# Designing a nanobody against a bacterial HEPN domain-containing protein

The surface that this nanobody covers on its target, a bacterial HEPN domain-containing protein, is mostly helical. Acidic side chains lie among exposed aromatic and aliphatic ones, so a binder meets both charged partners and nonpolar patches. Every structure and binding effect described here is a computational prediction, not a measurement.

Target sequence: MNRHERLKISQDYVNEAKELISFGVETHYIMNALYYSMFNAVLAVLDIDDFSGYTHDKIFEVFDEKLVKKKKFPEELFDSLKFARTFRHKCDDDSSCELVPEPTLDEVQSLYPKVIDFLSVSVQLSQ

Starting nanobody: QVQLVESGGGLVQAGGSLRLSCAASGSISRFFNIGWYRQAPGKERELVAAIRLIDGDIYYADSVKGRFTISRDNAKNTVYLQMNSLKPEDTAVYYCAAKEYGREDPYWGQGTQVTVSS

Backbone model:
């Protein structure tokens, strides 16, 4: 999946999140859409076609080193990605899962415009 | 251009089961998501269940959790809603809707009536 496909999918995720907010959907489901919007935007900026064999944390370390620490990407928007990451379910195996907090509606609604900005900057950097 | 055809609705007694089908005229892999909506007379349409096909993430409304199951059969280009332990308040017209990648406007089916008697 190339960088332009990644940006289109990123837009699809954030559009879904907007719709889900309007339907009053469960906040965890909305937060997952917001997270995946930003994650696909990161893959696009880094021009990663196949991220198999990498953890999300490794991808974010590379993004931080190449973009955020170099002041090519706003730290506040990267903080939004890290914030959304805290709501993801993480399992080591079938018998070991971390408890995942449920985001509040206020957290989801305040994150939405930051995800829009995240995607906007990512589009600019991928041109 | 894309047609969605719902089937499997009908009259059932409370506690019963139905399986709804949403057959697409083309491959369902072209869709970002597919969802089941319902609308009772005089009420707004509500999202009941959805599957995001790109990542397999599934949503259920609180009112149907543990009773309804959404699934897909890519070979048949069909999405299913298995509805168990049906209640009179599940009575509605059920619609499937699918959103294509890069489009904001979903495709809608014609709807199928589900009636649950006490």
């Amino acid at each position: 999946m190339n960088r332009h496909e990644r940006l289109k999918i990123s837009q699809d995720y954030v559009n879904e999140a907007k719709e889900l907010i309007s339907f009053g959907v469960e906040t965890h489901y909305i937060m997952n859409a917001l997270y995946y919007s930003m994650f696909n935007a990161v893959l696009a900026v880094l021009d990663i076609d196949d991220f198999s064999g990498y953890t999300h944390d490794k991808i974010f370390e590379v993004f931080d080193e190449k973009l955020v620490k170099k002041k090519k990407f706003p730290e506040e928007l990267f903080d939004s990605l890290k914030f959304a990451r805290t709501f993801r379910h993480k399992c080591d195996d079938d018998s070991s899962c971390e408890l995942v907090p449920e985001p509040t509606l206020d957290e989801v609604q305040s994150l939405y415009p930051k995800v829009i900005d995240f995607l906007s900057v990512s589009v600019q950097l991928s041109q | 251009q894309v047609q969605l055809v719902e089937s499997g609705g009908g009259l059932v007694q409370a506690g019963g089961s139905l399986r709804l089908s949403c057959a697409a005229s083309g491959s369902i892999s072209r869709f970002f998501n597919i969802g089941w909506y319902r609308q009772a007379p005089g009420k707004e349409r509500e999202l009941v269940a959805a599957i995001r096909l790109i990542d397999g993430d599934i949503y259920y409304a609180d009112s149907v959790k543990g009773r309804f199951t959404i699934s897909r059969d890519n070979a048949k280009n069909t999405v299913y809603l298995q509805m168990n332990s049906l209640k009179p308040e599940d009575t509605a017209v059920y619609y499937c809707a699918a959103k294509e990648y890069g489009r904001e406007d979903p495709y809608w089916g014609q709807g199928t009536q589900v009636t649950v008697s006490s």

Residues are numbered sequentially along each chain, without an antibody numbering scheme. The target presents Ile9, Asp12, Tyr13, Glu16, Glu19 and Phe23 along a helical stretch, Val25 and Glu26 in a loop, and Tyr29, Asn32 and Ala33 in the helix beyond. The binder meets them with its three variable loops, CDR1 to CDR3, and part of its framework. Each trial modifies the parent, the best design so far, and is judged against it.

## CDR1 and CDR2 against the helical face

Trial 1 swaps binder Phe32 to Asp. In the parent, this CDR1 ring rests against the target's Asp12, Tyr13 and Glu16. When Asp is introduced, the predicted complex is far weaker. The variant has no reliable pose, but a likely cause is that the swap removes a broad packing surface and puts a negative charge beside two target carboxylates.

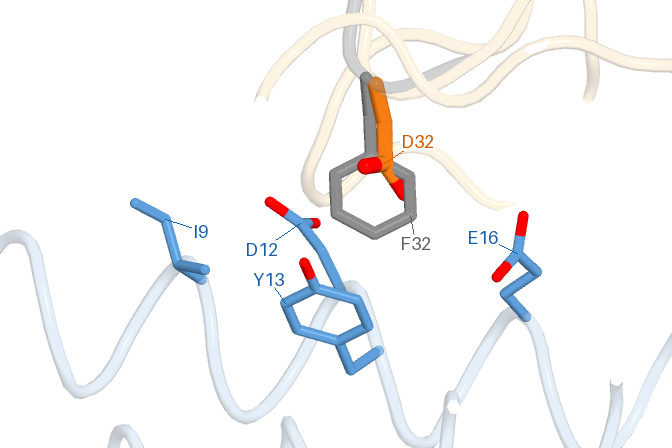
Binder Phe32 to Asp, laid onto the parent's pose, with the old side chain gray, the new one orange, and target Ile9, Asp12, Tyr13 and Glu16 blue. Throughout, dashed lines are the polar contacts of just the one model drawn; the discussion ignores those that don't recur across predictions.

Trial 2 changes binder Asp55 to Val in CDR2, where Asp forms a hydrogen bond with target Tyr13. Owing to the swap, the modelled complex weakens, and the binder's placement becomes uncertain. The Val side chain cannot accept a hydrogen bond, which plausibly accounts for the loss.

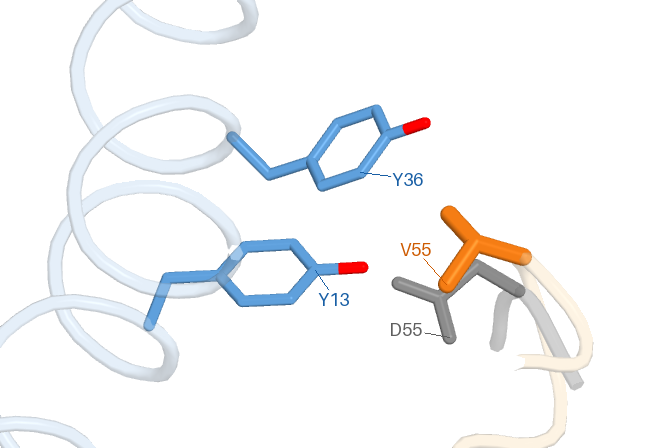
Binder Asp55 to Val, beside target Tyr13 and Tyr36.

Trial 3 assesses binder Phe32 to Gly, removing the ring that covers target Asp12, Tyr13 and Glu16. The variant is predicted to underperform the parent by a wide margin and cannot be placed with confidence. Gly adds no charge, so losing the ring appears costly in itself, although a more flexible loop may contribute.

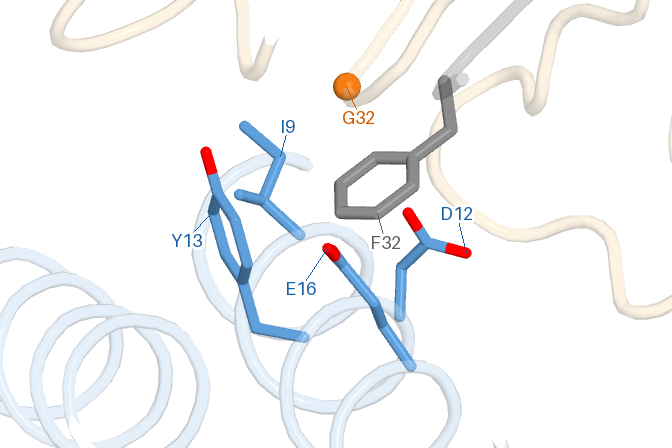
Binder Phe32 to Gly, with target Ile9, Asp12, Tyr13 and Glu16.

Trial 4 swaps binder Tyr59 to Trp. This CDR2 tyrosine lies across target Val25, Glu26 and Tyr29. Relative to the parent, the variant greatly reduces computed binding. No dependable arrangement emerges; the double ring may be too bulky for the place where the target's loop meets its helix.

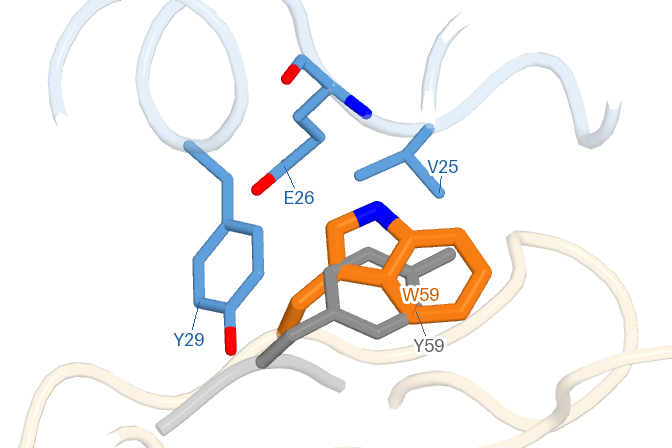
Binder Tyr59 to Trp, near target Val25, Glu26 and Tyr29.

Trial 5 changes binder Asn33 to Ala in CDR1, where Asn is hydrogen-bonded to target Glu16. With Ala in place, the complex is predicted to be much weaker, and its geometry is unresolved. The amide may matter through that bond, through shaping its own loop, or both.

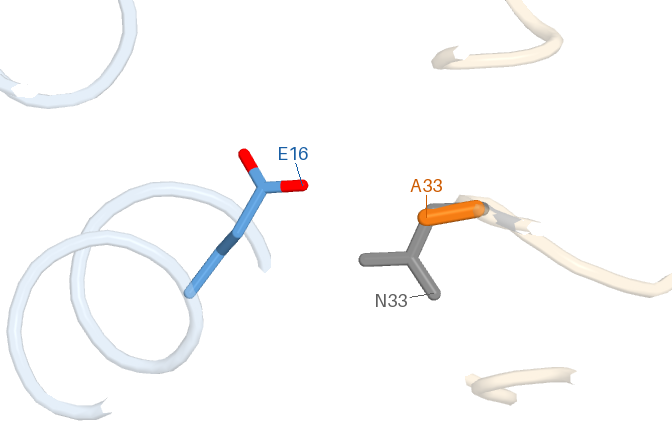
Binder Asn33 to Ala, laid onto the parent's pose beside target Glu16.

## The patches around target Asp12 and Tyr29

Trial 6 swaps binder Gly102 to Asn in CDR3. Gly makes a backbone hydrogen bond to target Asp12. The swap weakens the modelled complex. Yet the bond survives, and Asn adds a contact with target Lys8, so the contacts do not explain the decline. Perhaps the loop prefers a backbone shape that Gly adopts more easily.

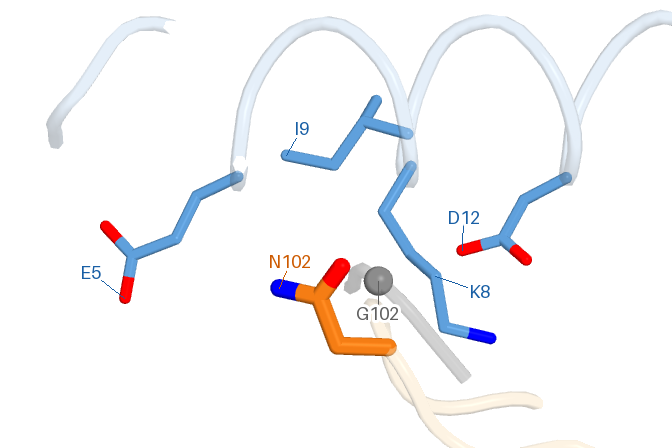
Binder Gly102 to Asn, with the parent laid onto the new pose, near target Glu5, Lys8, Ile9 and Asp12.

Trial 7 assesses binder Phe32 to Leu, putting an aliphatic side chain where the ring meets target Asp12, Tyr13 and Glu16. In the prediction, this binder underperforms the parent. Leu keeps the first two contacts but loses Glu16. CDR2 also rearranges its contacts: binder Ile54 and Asp55 leave target Ile9 and Tyr13, respectively, for Tyr36, and binder Arg52 gains a hydrogen bond to the backbone of target Tyr29. Hydrophobicity alone seems insufficient here, and the reach and flatness of Phe probably matter.

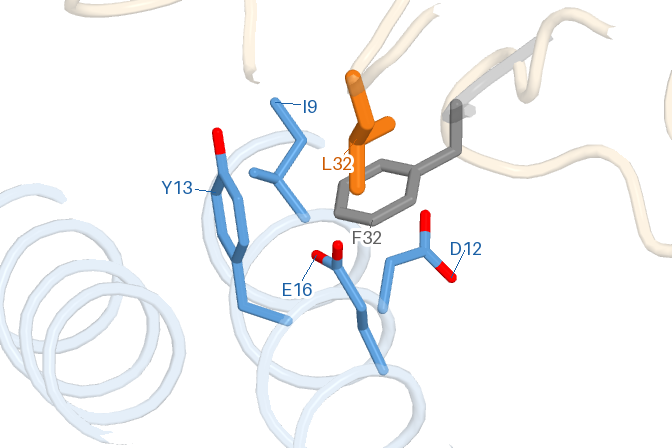
Binder Phe32 to Leu, with target Ile9, Asp12, Tyr13 and Glu16.

Trial 8 changes binder Tyr59 to Asn, replacing the ring on target Val25, Glu26 and Tyr29 with a short amide. The variant sharply reduces predicted binding and yields no trustworthy pose. A strongly polar group is probably a poor partner for the nonpolar surfaces of Val25 and Tyr29.

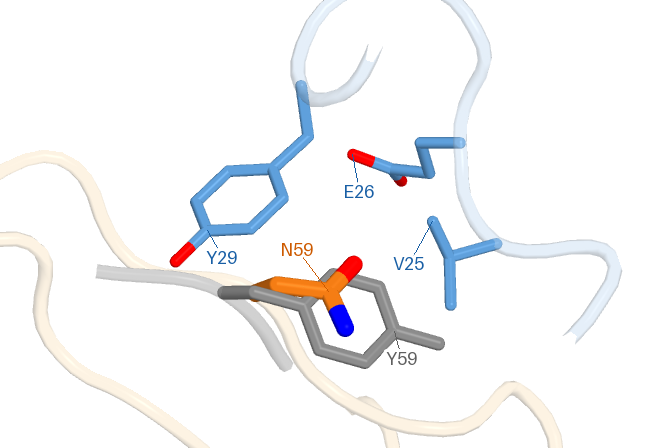
Binder Tyr59 to Asn, near target Val25, Glu26 and Tyr29.

Trial 9 swaps binder Tyr101 to Trp in CDR3, where Tyr leans on target Ile9. When Trp is introduced, the computed complex is far weaker. Its contacts cannot be read reliably, though the wider rigid ring may be hard to accommodate.

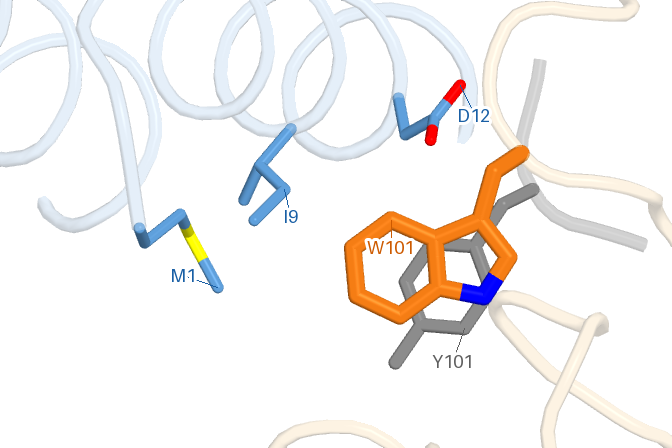
Binder Tyr101 to Trp, with target Met1, Ile9 and Asp12.

Trial 10 changes binder Tyr59 to Thr, again replacing the ring that spans target Val25, Glu26 and Tyr29. Owing to this swap, the predicted complex strengthens, and the variant replaces the starting design as parent. Thr keeps Val25 and Tyr29 but gives up Glu26. Elsewhere, binder Arg52 and Asp57 stop packing against target Tyr29, and binder Asn33 loses its hydrogen bond to target Glu16, so that bond is apparently not indispensable. Thr may fit because it is compact and, unlike Asn, offers a methyl group to the nonpolar patch.

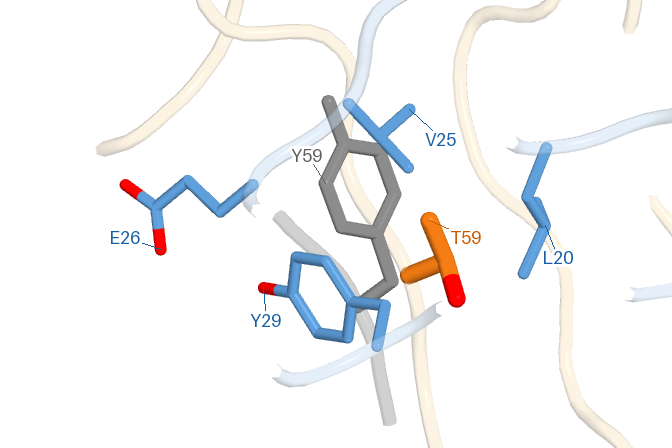
Binder Tyr59 to Thr, among target Leu20, Val25, Glu26 and Tyr29.

Trial 11 combines two binder swaps, Tyr101 to Arg and Gly102 to Ser. The old residues touch target Ile9 and hydrogen-bond through the backbone to target Asp12, respectively. The double variant is predicted to outperform the parent, and both swaps are carried forward. Both contacts persist, Ser also touches target Lys8, and binder Asn33 regains its bond to target Glu16. Arg can pack with its flexible hydrocarbon stem while bringing positive charge to an acidic surface, but this trial cannot divide the credit between the swaps.

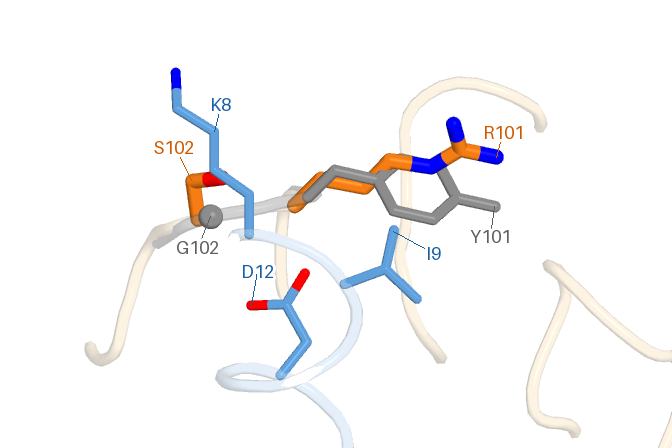
Binder Tyr101 to Arg and Gly102 to Ser, with target Lys8, Ile9 and Asp12.

## The CDR2 and CDR3 flanks

Trial 12 swaps binder Ile58 to Lys, at a CDR2 position that only grazes target Tyr29. The variant improves predicted binding and becomes the parent. Lys makes equally little contact, so direct packing does not explain the gain. A positive charge may suit the acidic target at a distance, or a polar residue may simply suit this site better.

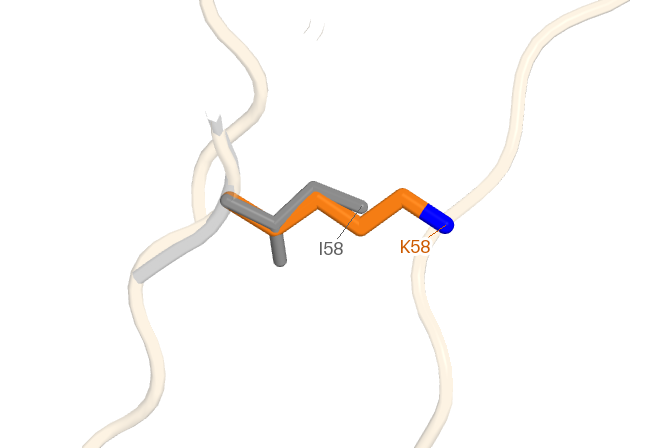
Binder Ile58 to Lys, with no target residue close enough to be drawn.

Trial 13 changes binder Thr59 to Pro, where Thr sits against target Val25 and Tyr29. With Pro introduced, the modelled complex is weaker, so Thr stays. Pro keeps Tyr29 but trades Val25 for target Leu20. Target Tyr29 gains packing from binder Asp57 and a hydrogen bond with the backbone of binder Lys58, while binder Arg52 no longer packs against target Glu16. The new contacts apparently fail to repay those lost, and Pro may also strain the backbone.

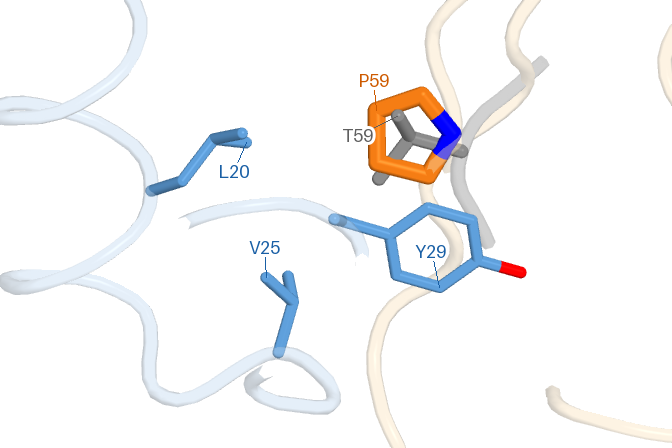
Binder Thr59 to Pro, near target Leu20, Val25 and Tyr29.

Trial 14 swaps binder Thr59 to Tyr, restoring the starting residue where Thr contacts target Val25 and Tyr29. As a result, the predicted complex weakens greatly. The ring now sits differently than it does in the starting design, touching target Glu16, Leu20 and Tyr29 and hydrogen-bonding to Glu16. As with Pro, the Val25 contact disappears, along with the packing of binder Arg52 against Glu16. The large ring may intrude on space that Arg52 uses better.

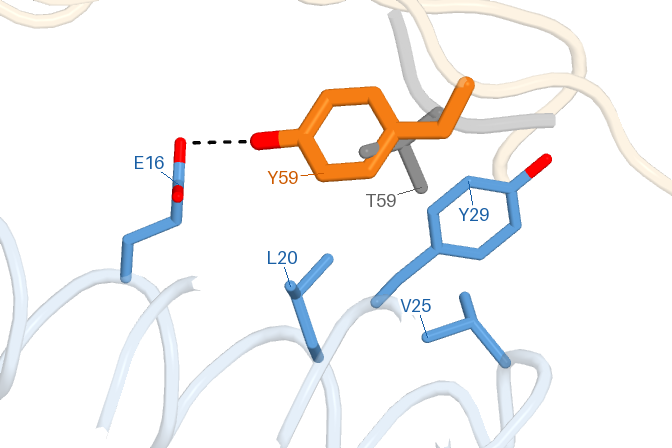
Binder Thr59 to Tyr, among target Glu16, Leu20, Val25 and Tyr29.

Trial 15 assesses binder Ser102 to Gly, another return to a starting residue. In the parent, Ser bonds through its backbone to target Asp12. The Gly variant outperforms the parent in predicted binding and is kept. The backbone bond remains, so the contacts offer no explanation, but a conformational preference for Gly would fit both this result and that for Asn. It also suggests that Arg101 drives the gain in trial 11, although that swap is never tested alone.

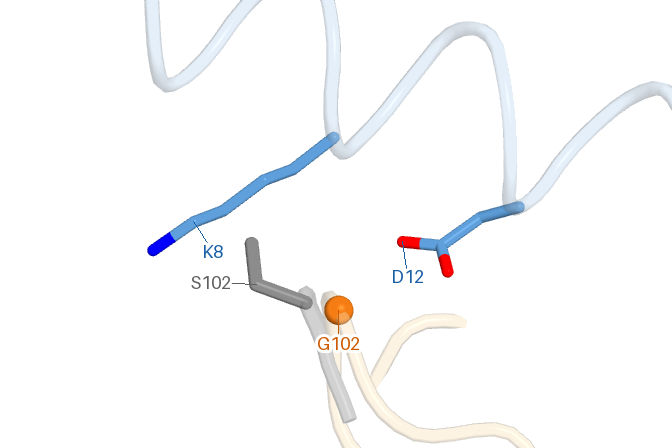
Binder Ser102 to Gly, beside target Lys8 and Asp12.

## The interface as a whole

The best design is the variant from trial 15, which differs from the start by Ile58 to Lys, Tyr59 to Thr and Tyr101 to Arg. It is predicted to bind far better than the starting nanobody, and its interface is modelled with confidence.

Final nanobody: QVQLVESGGGLVQAGGSLRLSCAASGSISRFFNIGWYRQAPGKERELVAAIRLIDGDKTYADSVKGRFTISRDNAKNTVYLQMNSLKPEDTAVYYCAAKERGREDPYWGQGTQVTVSS

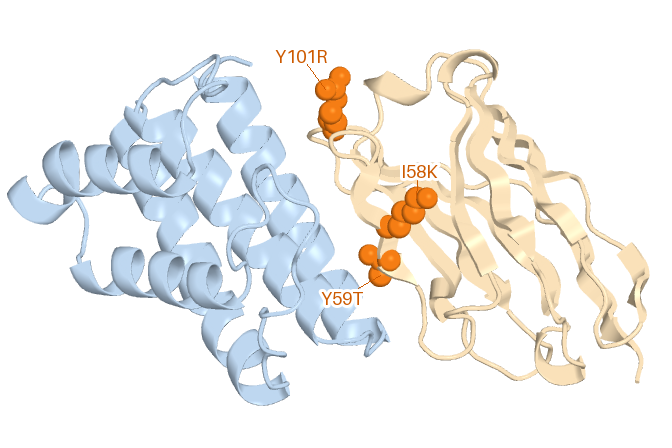
The final complex, with the target pale blue, the binder pale orange, and the side chains that differ from the start as orange spheres.

The predictions favor a binder that keeps Phe32 over target Asp12, Tyr13 and Glu16, supported by the polar side chains of Asn33 at target Glu16 and Asp55 at target Tyr13. Around this center, binder Arg52, Lys99 and Lys65 form salt bridges with target Glu16, Glu19 and Glu26, respectively. Binder Tyr37 and Leu47 cover target Phe23, and binder Ile54 meets target Ile9. No trial varies these surrounding positions, so their importance is inferred from the model alone.

On the binder's flanks, the predictions favor compact Thr at 59 against target Val25 and Tyr29, Lys at 58, probably Arg at 101 over target Ile9, and Gly at 102, whose backbone suffices to engage target Asp12. They disfavor smaller or acidic replacements at 32, nonpolar replacements at 33 and 55, aromatic rings, Asn or Pro at 59, Trp at 101, and Asn or Ser at 102. On this surface, an added contact is no assurance of better predicted binding.